# Mutating a nanobody against a Desulfurococcus protein

Our target is an AAA-associated domain-containing protein from Desulfurococcus sp.

Target sequence: MDNNTMLIPPEVLPDHVLGLVETVYTLGGKIDPMYIGDVIGENIEVLPHTIDLAEVLGLITYRDGIVTLTETGENIVKSNTKTVVKKLRELASRLQPLKDIVEILKSKGYLEVDEYRNIIMQKYPNNYHKAYQHILIWGAFLRLFKMDEKDSKIIPIDLRSL

Starting nanobody, numbered sequentially rather than by an antibody scheme: QVQLQESGGGLVQAGGSLRLSCAASGSDLIIFLVGWYRQAPGKQRELVAHSLSEFKKDYADSVKGRFTISRDNAKNTVYLQMNSLKPEDTAVYYCNADVLTSGGNLSEYWGQGTQVTVSS

In silico complex, binder last:
């Protein structure tokens, strides 16, 4: 089965992923996640979803109760800010709903707000309001898309490298 | 309309410290790719510090170990803690950020600048 259907957890933001990777690196490159929550002060309910996403992105592995940083995760820690955005955008743009949104933008040049709303409601029926905002944050953070000035359309920022 | 406003500049003796603040006007904002730049008289504007998040930051070699960029998301405010200041740090300091509004609009903004003067 193609993992391109992996859905970004609606409660996870880019800062959660970066915080996890940096914390694991700082603590020696492998750590029991029980100790991560206290160090970064993150909501314990979000951390399991952050670990799942980071593993799907290939930044960590979670095995036998231990989170271990991968070579890719270590490269994120050691890269400058602009390179991190490039690397994360390559990894995360393959995940839903970013993948579907980007495909529409490449084909049509825009996505109506009502169409965006429908995509989010379909993917996140029980978390619509959170997901609506958080997927826009992911889109903007990764320089994929944003709302236009009239708040009527989602438009691309820079899709040339995808 | 979003605006970035710097504060905290001023006159300080060499070896001293200052903390610059950059506040974004508005509610329900998310601030990305935050940077501090500086421009001394007769020179081009140069990057001082750049932050992708609290966990990913870059600094110019001339300020590494002395300056720290940080932010308080609850206040939509970005900081530059400047320690061990030198006369060479004298410049107008500008903050720069991408700002995402609750409506989904993302734009790049610059502050008006705040003067930092370091006396020997």
């Amino acid at each position: 089965m193609d993992n391109n259907t992996m859905l970004i957890p609606p409660e996870v933001l880019p800062d959660h992923v970066l915080g996890l990777v940096e914390t694991v690196y700082t603590l020696g490159g492998k750590i029991d996640p029980m100790y991560i929550g206290d160090v970064i002060g993150e909501n314990i309910e979000v951390l399991p979803h952050t670990i799942d996403l980071a593993e799907v992105l290939g930044l960590i592995t979670y095995r036998d109760g231990i989170v271990t940083l991968t070579e890719t995760g270590e490269n994120i820690v050691k890269s400058n800010t602009k390179t991190v955005v490039k690397k994360l955008r390559e990894l995360a743009s393959r995940l839903q709903p970013l993948k579907d949104i980007v495909e529409i933008l490449k084909s049509k040049g825009y996505l109506e707000v009502d169409e965006y709303r429908n995509i989010i409601m379909q993917k996140y029926p029980n978390n619509y309001h959170k997901a609506y905002q958080h997927i826009l944050i992911w889109g903007a953070f990764l320089r994929l898309f944003k709302m236009d000035e009239k708040d009527s359309k989602i438009i691309p920022i820079d899709l040339r490298s995808l | 309309q979003v605006q970035l406003q710097e504060s905290g500049g001023g006159l300080v003796q060499a070896g001293g410290s200052l903390r610059l603040s950059c506040a974004a006007s508005g509610s329900d904002l998310i601030i990305f790719l935050v940077g501090w730049y500086r421009q001394a008289p007769g020179k081009q504007r140069e990057l001082v510090a750049h932050s992708l998040s609290e966990f990913k930051k870059d600094y110019a070699d001339s300020v590494k170990g002395r300056f720290t960029i940080s932010r308080d998301n609850a206040k939509n405010t970005v900081y530059l803690q400047m320690n061990s200041l030198k006369p060479e740090d004298t410049a107008v300091y500008y903050c720069n950020a991408d700002v995402l509004t609750s409506g989904g609009n993302l734009s790049e903004y610059w502050g008006q600048g705040t003067q930092v003067t370091v006396s020997s």

All structures and binding effects here are model predictions, and experiments could tell a different story.

## 1. Phe32Leu

We begin in the binder's CDR1, where Phe32 rests against Ile137, Ala140 and Phe141 on a target helix, and we shrink it to leucine. Here is the call for Phe32Leu: predicted binding is up on the starting design.

Leucine keeps only Ala140, but over in CDR3, binder Asn105 gains hydrogen bonds to the backbone of target Met147 and Asp148. Perhaps the smaller side chain lets that loop settle more closely. We carry Leu32 forward in our best design so far, the incumbent.

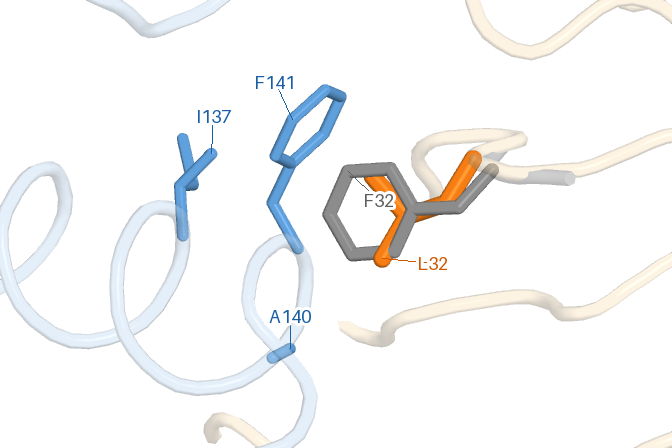
Phe32Leu beside target Ile137, Ala140 and Phe141, with the old side chain gray, the new one orange and target residues blue. Each close-up shows one of several predicted models, with close polar atoms joined by dashes; a bond that most other predictions lack is treated as absent in the text.

## 2. Ser53Tyr

Now to CDR2, where binder Ser53 touches and hydrogen-bonds to target Asp15. Once Ser53Tyr is introduced, the predicted interaction weakens sharply.

The model cannot place this variant reliably, so we have no new contacts to read. Plausibly, a spot that suits a small hydroxyl has no room for an aromatic ring. Serine stays.

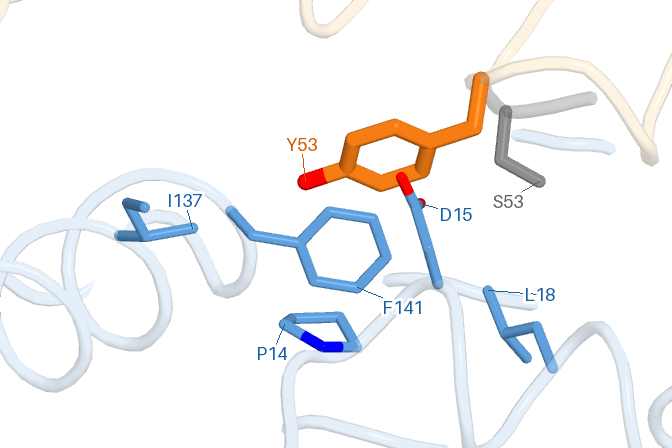
Ser53Tyr with target Asp15, Leu18 and Phe141.

## 3. Gly104Ala

In CDR3, binder Gly104 makes a backbone-to-backbone hydrogen bond with Met147, on a target strand. We add a methyl group. According to the structural model, Gly104Ala greatly decreases binding.

The backbone bond survives and alanine reaches target Leu136, but binder Asn105 loses its hydrogen bond to target Asp151. Glycine allows close approaches and backbone angles that other residues resist, so even a methyl may disturb the loop. We keep glycine.

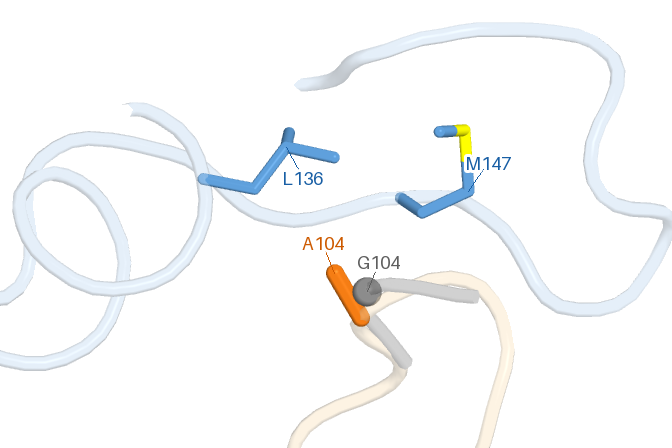
Gly104Ala with target Leu136 and Met147.

## 4. Asp58Asn

Binder Asp58, in CDR2, lies against target Asn80 and Thr81, hydrogen-bonding to both the backbone and side chain of that threonine. Asparagine has a similar shape without the charge. In summary, for Asp58Asn the predicted direction of binding is downward.

Asparagine retains the Asn80 contact and the backbone bond, but loses the threonine's side chain. A new salt bridge from binder Lys56 to target Glu22 does not make up the difference. The carboxylate is probably the better hydrogen-bond acceptor here, and it stays.

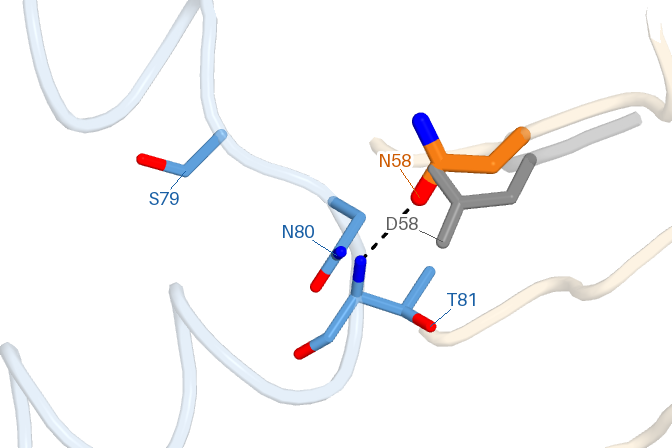
Asp58Asn with target Ser79, Asn80 and Thr81.

## 5. Gly104Ser

Back to binder Gly104 and its backbone bond with target Met147, this time with serine, which is small and polar. Modelled binding by the Gly104Ser variant trails the incumbent's by a long way.

Serine only grazes target Leu136 and Met147, and the backbone bond is gone. Binder Asn105 lets go of the target backbone at Met147 and Asp148, as does binder Lys56 at Ile76. Again, a side chain seems to unseat the loop, so we discard the mutation.

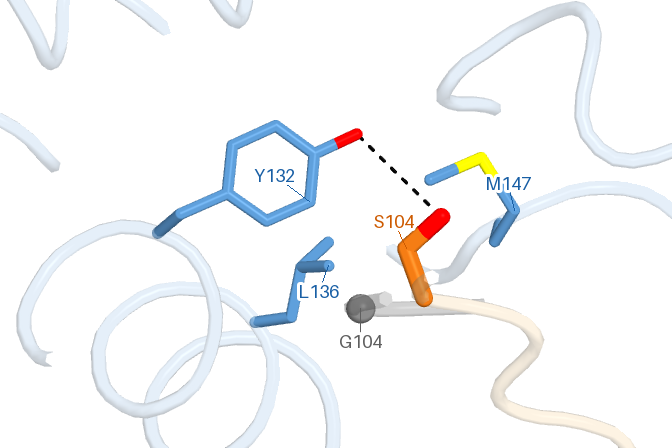
Gly104Ser with target Tyr132, Leu136 and Met147, the old binder laid onto the new pose.

## 6. Lys56Asp

Binder Lys56, in CDR2, hydrogen-bonds to the backbone of target Ile76, Val77 and Ser79, where a helix gives way to a loop, and touches Asn80 and Val84. We reverse its charge. With Lys56Asp on the binder, predicted binding is far down against the incumbent.

No dependable pose emerges, but the chemistry suggests a reason. The end of a helix exposes carbonyl oxygens that welcome lysine's ammonium group, whereas aspartate is short, negative and has no hydrogen to donate. Lysine remains.

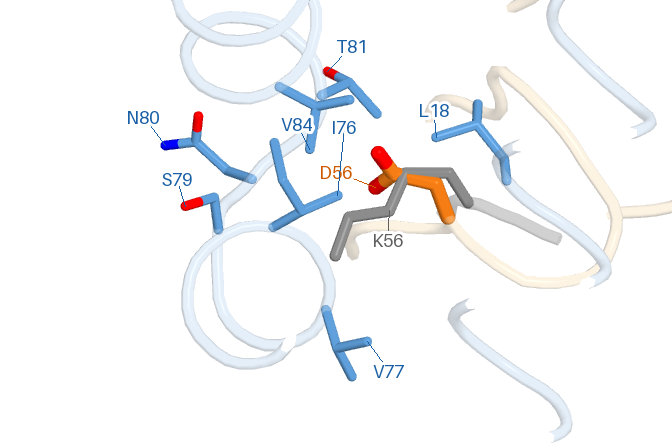
Lys56Asp, laid onto the earlier design's pose, with target Ile76, Val77, Ser79, Asn80 and Val84.

## 7. Phe55Leu

Next door, binder Phe55 spreads across a target helix, covering Asp15, Leu18, Gly19 and Glu22. We swap its ring for leucine. The call for Phe55Leu is that predicted binding is steeply down.

Leucine reaches just Gly19 and Glu22, and hydrogen bonds vanish from binder Ser53 to target Asp15 and from binder Lys56 to target Ile76. A glycine leaves a flat patch on a helix, which a ring probably covers better than a branched chain. Phenylalanine stays.

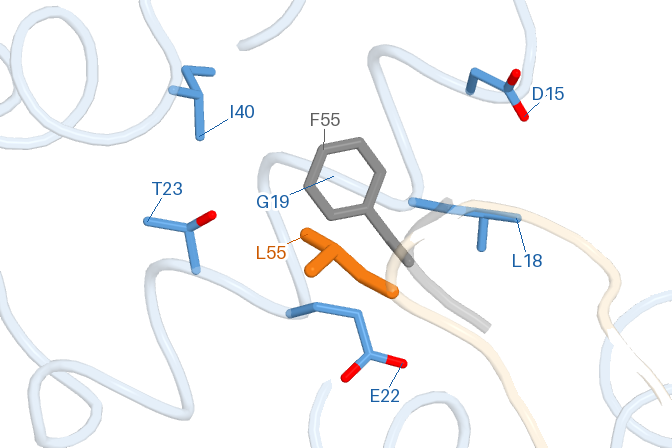
Phe55Leu with target Asp15, Leu18, Gly19 and Glu22.

## 8. Asp58Gly

What if we remove the side chain of binder Asp58, which engages target Asn80 and Thr81? Once Asp58Gly is introduced, the computed interaction weakens relative to the incumbent.

Glycine makes no lasting contact with the target, although binder His50 now leans on Thr81. As with asparagine, the likely cost is losing the carboxylate's hold on that threonine. We retain aspartate.

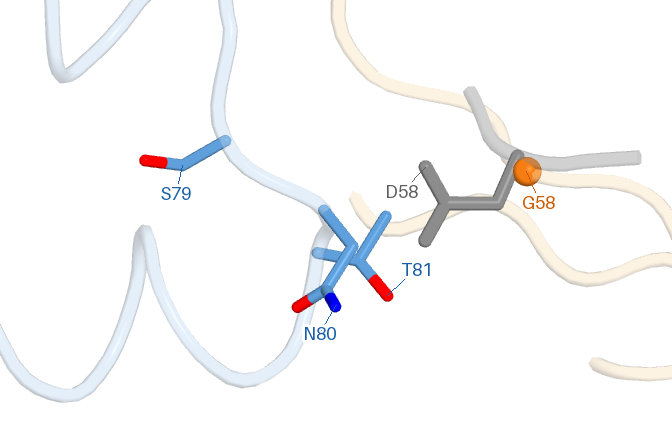
Asp58Gly with target Ser79, Asn80 and Thr81.

## 9. Leu100Pro

In CDR3, binder Leu100 sits against the target's hydrophobic Ile137 and Ala140. According to the structural model, Leu100Pro decreases binding by a wide margin.

The pose shifts. Proline meets target Arg143 and Ile157, and its backbone hydrogen-bonds to Lys146. Binder Gly104 switches its backbone partner from target Met147 to Ile157, and the salt bridge from binder Asp98 to target Arg143 breaks. Proline's constrained backbone probably forces CDR3 into a poorer arrangement despite the new contacts. Leucine stays.

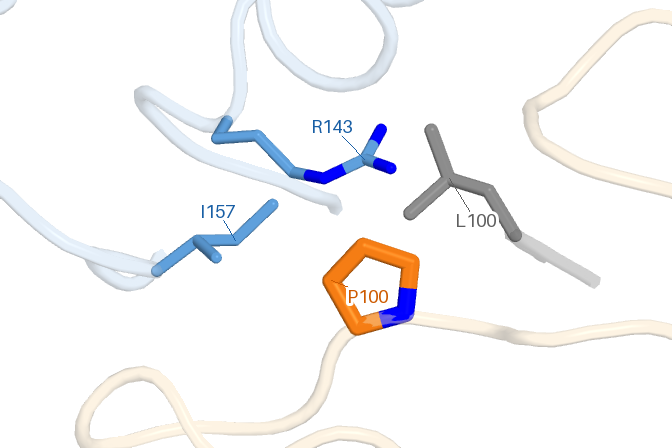
Leu100Pro with target Arg143 and Ile157, the old binder laid onto the new pose.

## 10. Leu106Pro

Further along CDR3, binder Leu106 nestles against target Ala140 and Lys146, between helix and strand. In summary, Leu106Pro sends predicted binding far downward.

Proline touches only target Ile157. The disruption spreads, with binder Leu100 leaving target Ile137, and binder Lys56 and Asp58 loosening at target Ile76 and Thr81. Proline likely lacks both the reach and the backbone freedom needed here, and we set it aside.

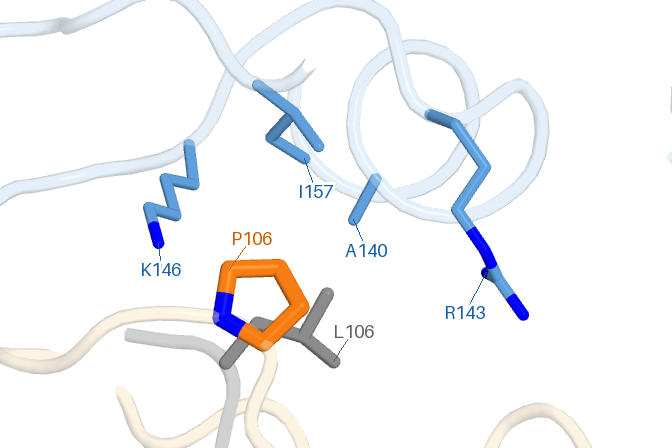
Leu106Pro with target Ala140, Arg143, Lys146 and Ile157.

## 11. Leu106Ile

We stay with binder Leu106, against target Ala140 and Lys146, and try its isomer. Predicted binding by the Leu106Ile variant falls far short of the incumbent's.

The model finds no trustworthy placement, so contacts cannot explain this. Isoleucine is similarly hydrophobic but branches right beside the backbone, and I would guess that, like proline, it restricts the loop. We keep leucine.

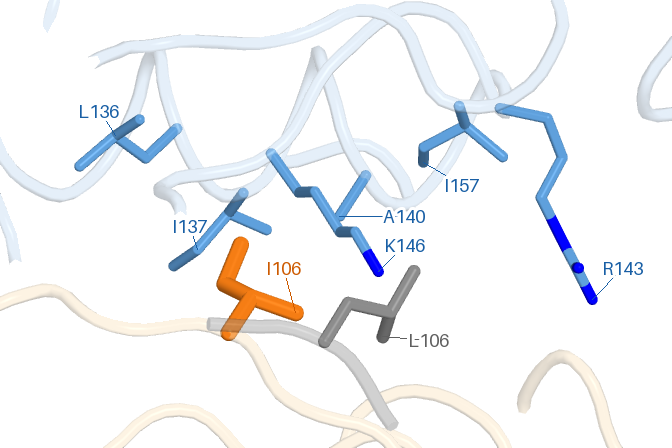
Leu106Ile with target Ala140, Arg143, Lys146 and Ile157.

## 12. Gly104Val

Here we give binder Gly104, backbone partner of target Met147, a branched hydrophobic side chain. With Gly104Val on the binder, expected binding is well below the incumbent's.

Valine presses against target Leu136 and Met147, but the backbone bond disappears, along with those from binder Asn105 to target Met147 and Asp148. Alanine, serine and valine each cost the neighbouring residue some hydrogen bonding, which suggests the loop needs no side chain here. Glycine stays.

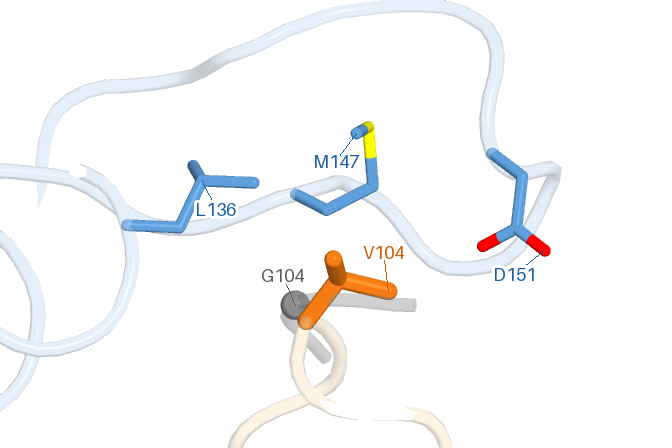
Gly104Val with target Leu136, Met147 and Asp151.

## 13. Asn105Gln

That neighbour, binder Asn105, hydrogen-bonds to the backbone of target Met147 and Asp148 and to the side chain of Asp151. We lengthen it by one methylene. Here is the call for Asn105Gln: predicted binding is up.

Glutamine lies along target Met147, Asp148 and Glu149, bonds to the backbone of the latter two, and keeps Asp151. Elsewhere, binder Lys56 gains a salt bridge to target Glu22, while binder Phe55 leaves target Asp15 and Leu18. The longer amide probably fits this acidic loop more snugly. The design with Leu32 and Gln105 becomes the incumbent.

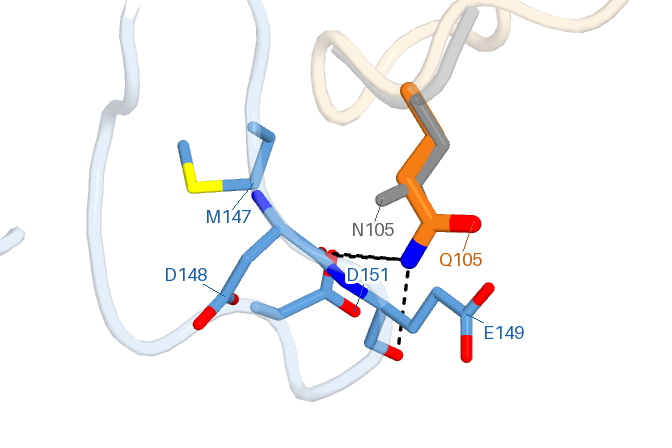
Asn105Gln with target Met147, Asp148, Glu149 and Asp151.

## 14. Leu106Phe

Binder Leu106 still contacts target Ala140 and Lys146, and we now enlarge it. Once Leu106Phe is introduced, the predicted interaction persists largely unaltered.

The ring keeps both partners and adds target Arg143 and Ile157, without a clear benefit. Phenylalanine, like leucine, branches one carbon further out than isoleucine, which may be why it is tolerated. The incumbent keeps leucine.

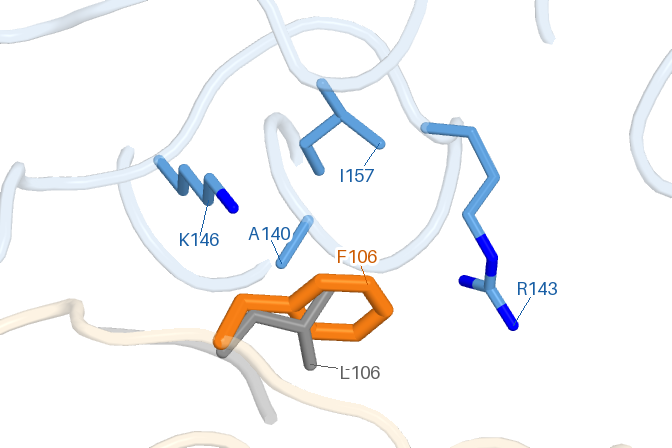
Leu106Phe with target Ala140, Arg143, Lys146 and Ile157.

## 15. Phe55Tyr

In the incumbent, binder Phe55 touches target Gly19, Glu22 and Ile40. We add a hydroxyl to its ring. According to the structural model, Phe55Tyr leaves binding about the same.

Tyrosine keeps Gly19 and Glu22 and trades Ile40 for Asp15 and Leu18. Meanwhile, binder Lys56 loses its salt bridge to target Glu22, and binder Leu52 leaves target Leu18. Given the leucine result, the flat ring seems to matter more than its exact partners. We stay with phenylalanine.

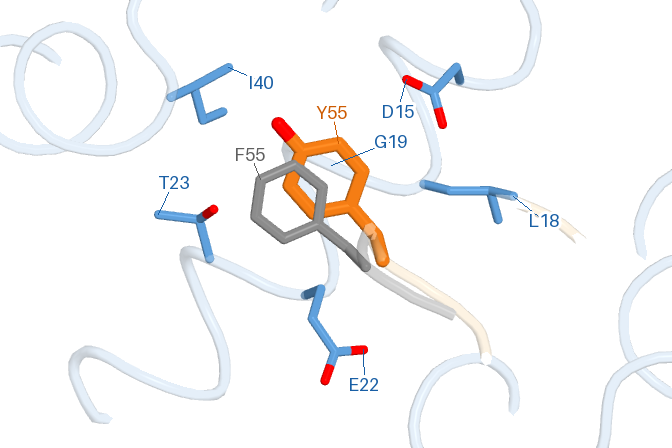
Phe55Tyr with target Asp15, Leu18, Gly19, Glu22 and Ile40.

## The resulting design

Our best design overall carries Phe32Leu and Asn105Gln. It is predicted to bind far better than the starting nanobody, and its interface is modelled with confidence.

Final sequence: QVQLQESGGGLVQAGGSLRLSCAASGSDLIILLVGWYRQAPGKQRELVAHSLSEFKKDYADSVKGRFTISRDNAKNTVYLQMNSLKPEDTAVYYCNADVLTSGGQLSEYWGQGTQVTVSS

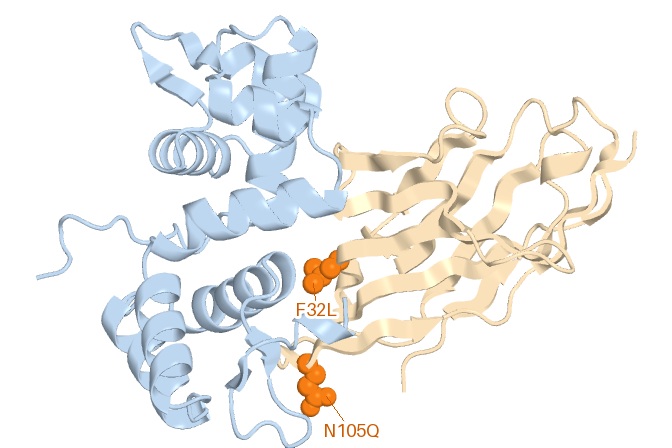
The whole final complex, with the target pale blue, the binder pale orange and the side chains that differ from the start as orange spheres.

## What this target wants

In the binder's CDR2, the predictions favor small, polar Ser53 beside target Asp15, an aromatic ring at 55 over target Gly19, positive Lys56 at the helix end around target Val77, and the Asp58 carboxylate on target Thr81.

In CDR1 and CDR3, they favor Leu32 and Leu100 against the helix bearing target Ala140, glycine at 104 pairing with target Met147, glutamine at 105 along the acidic loop, and leucine or phenylalanine at 106. Binder Ile30 and Leu52 also make hydrophobic contacts, and binder Asp98 pairs with target Arg143, though none was mutated.

The predictions argue against a bulky ring at binder position 53, losing the ring at 55, reversing the charge at 56 or removing it at 58. They also disfavor a side chain at 104, proline at 100 or 106, and isoleucine at 106. Extra contact alone is a poor guide: on this target, the models prefer side chains that leave CDR3's hydrogen bonding well seated.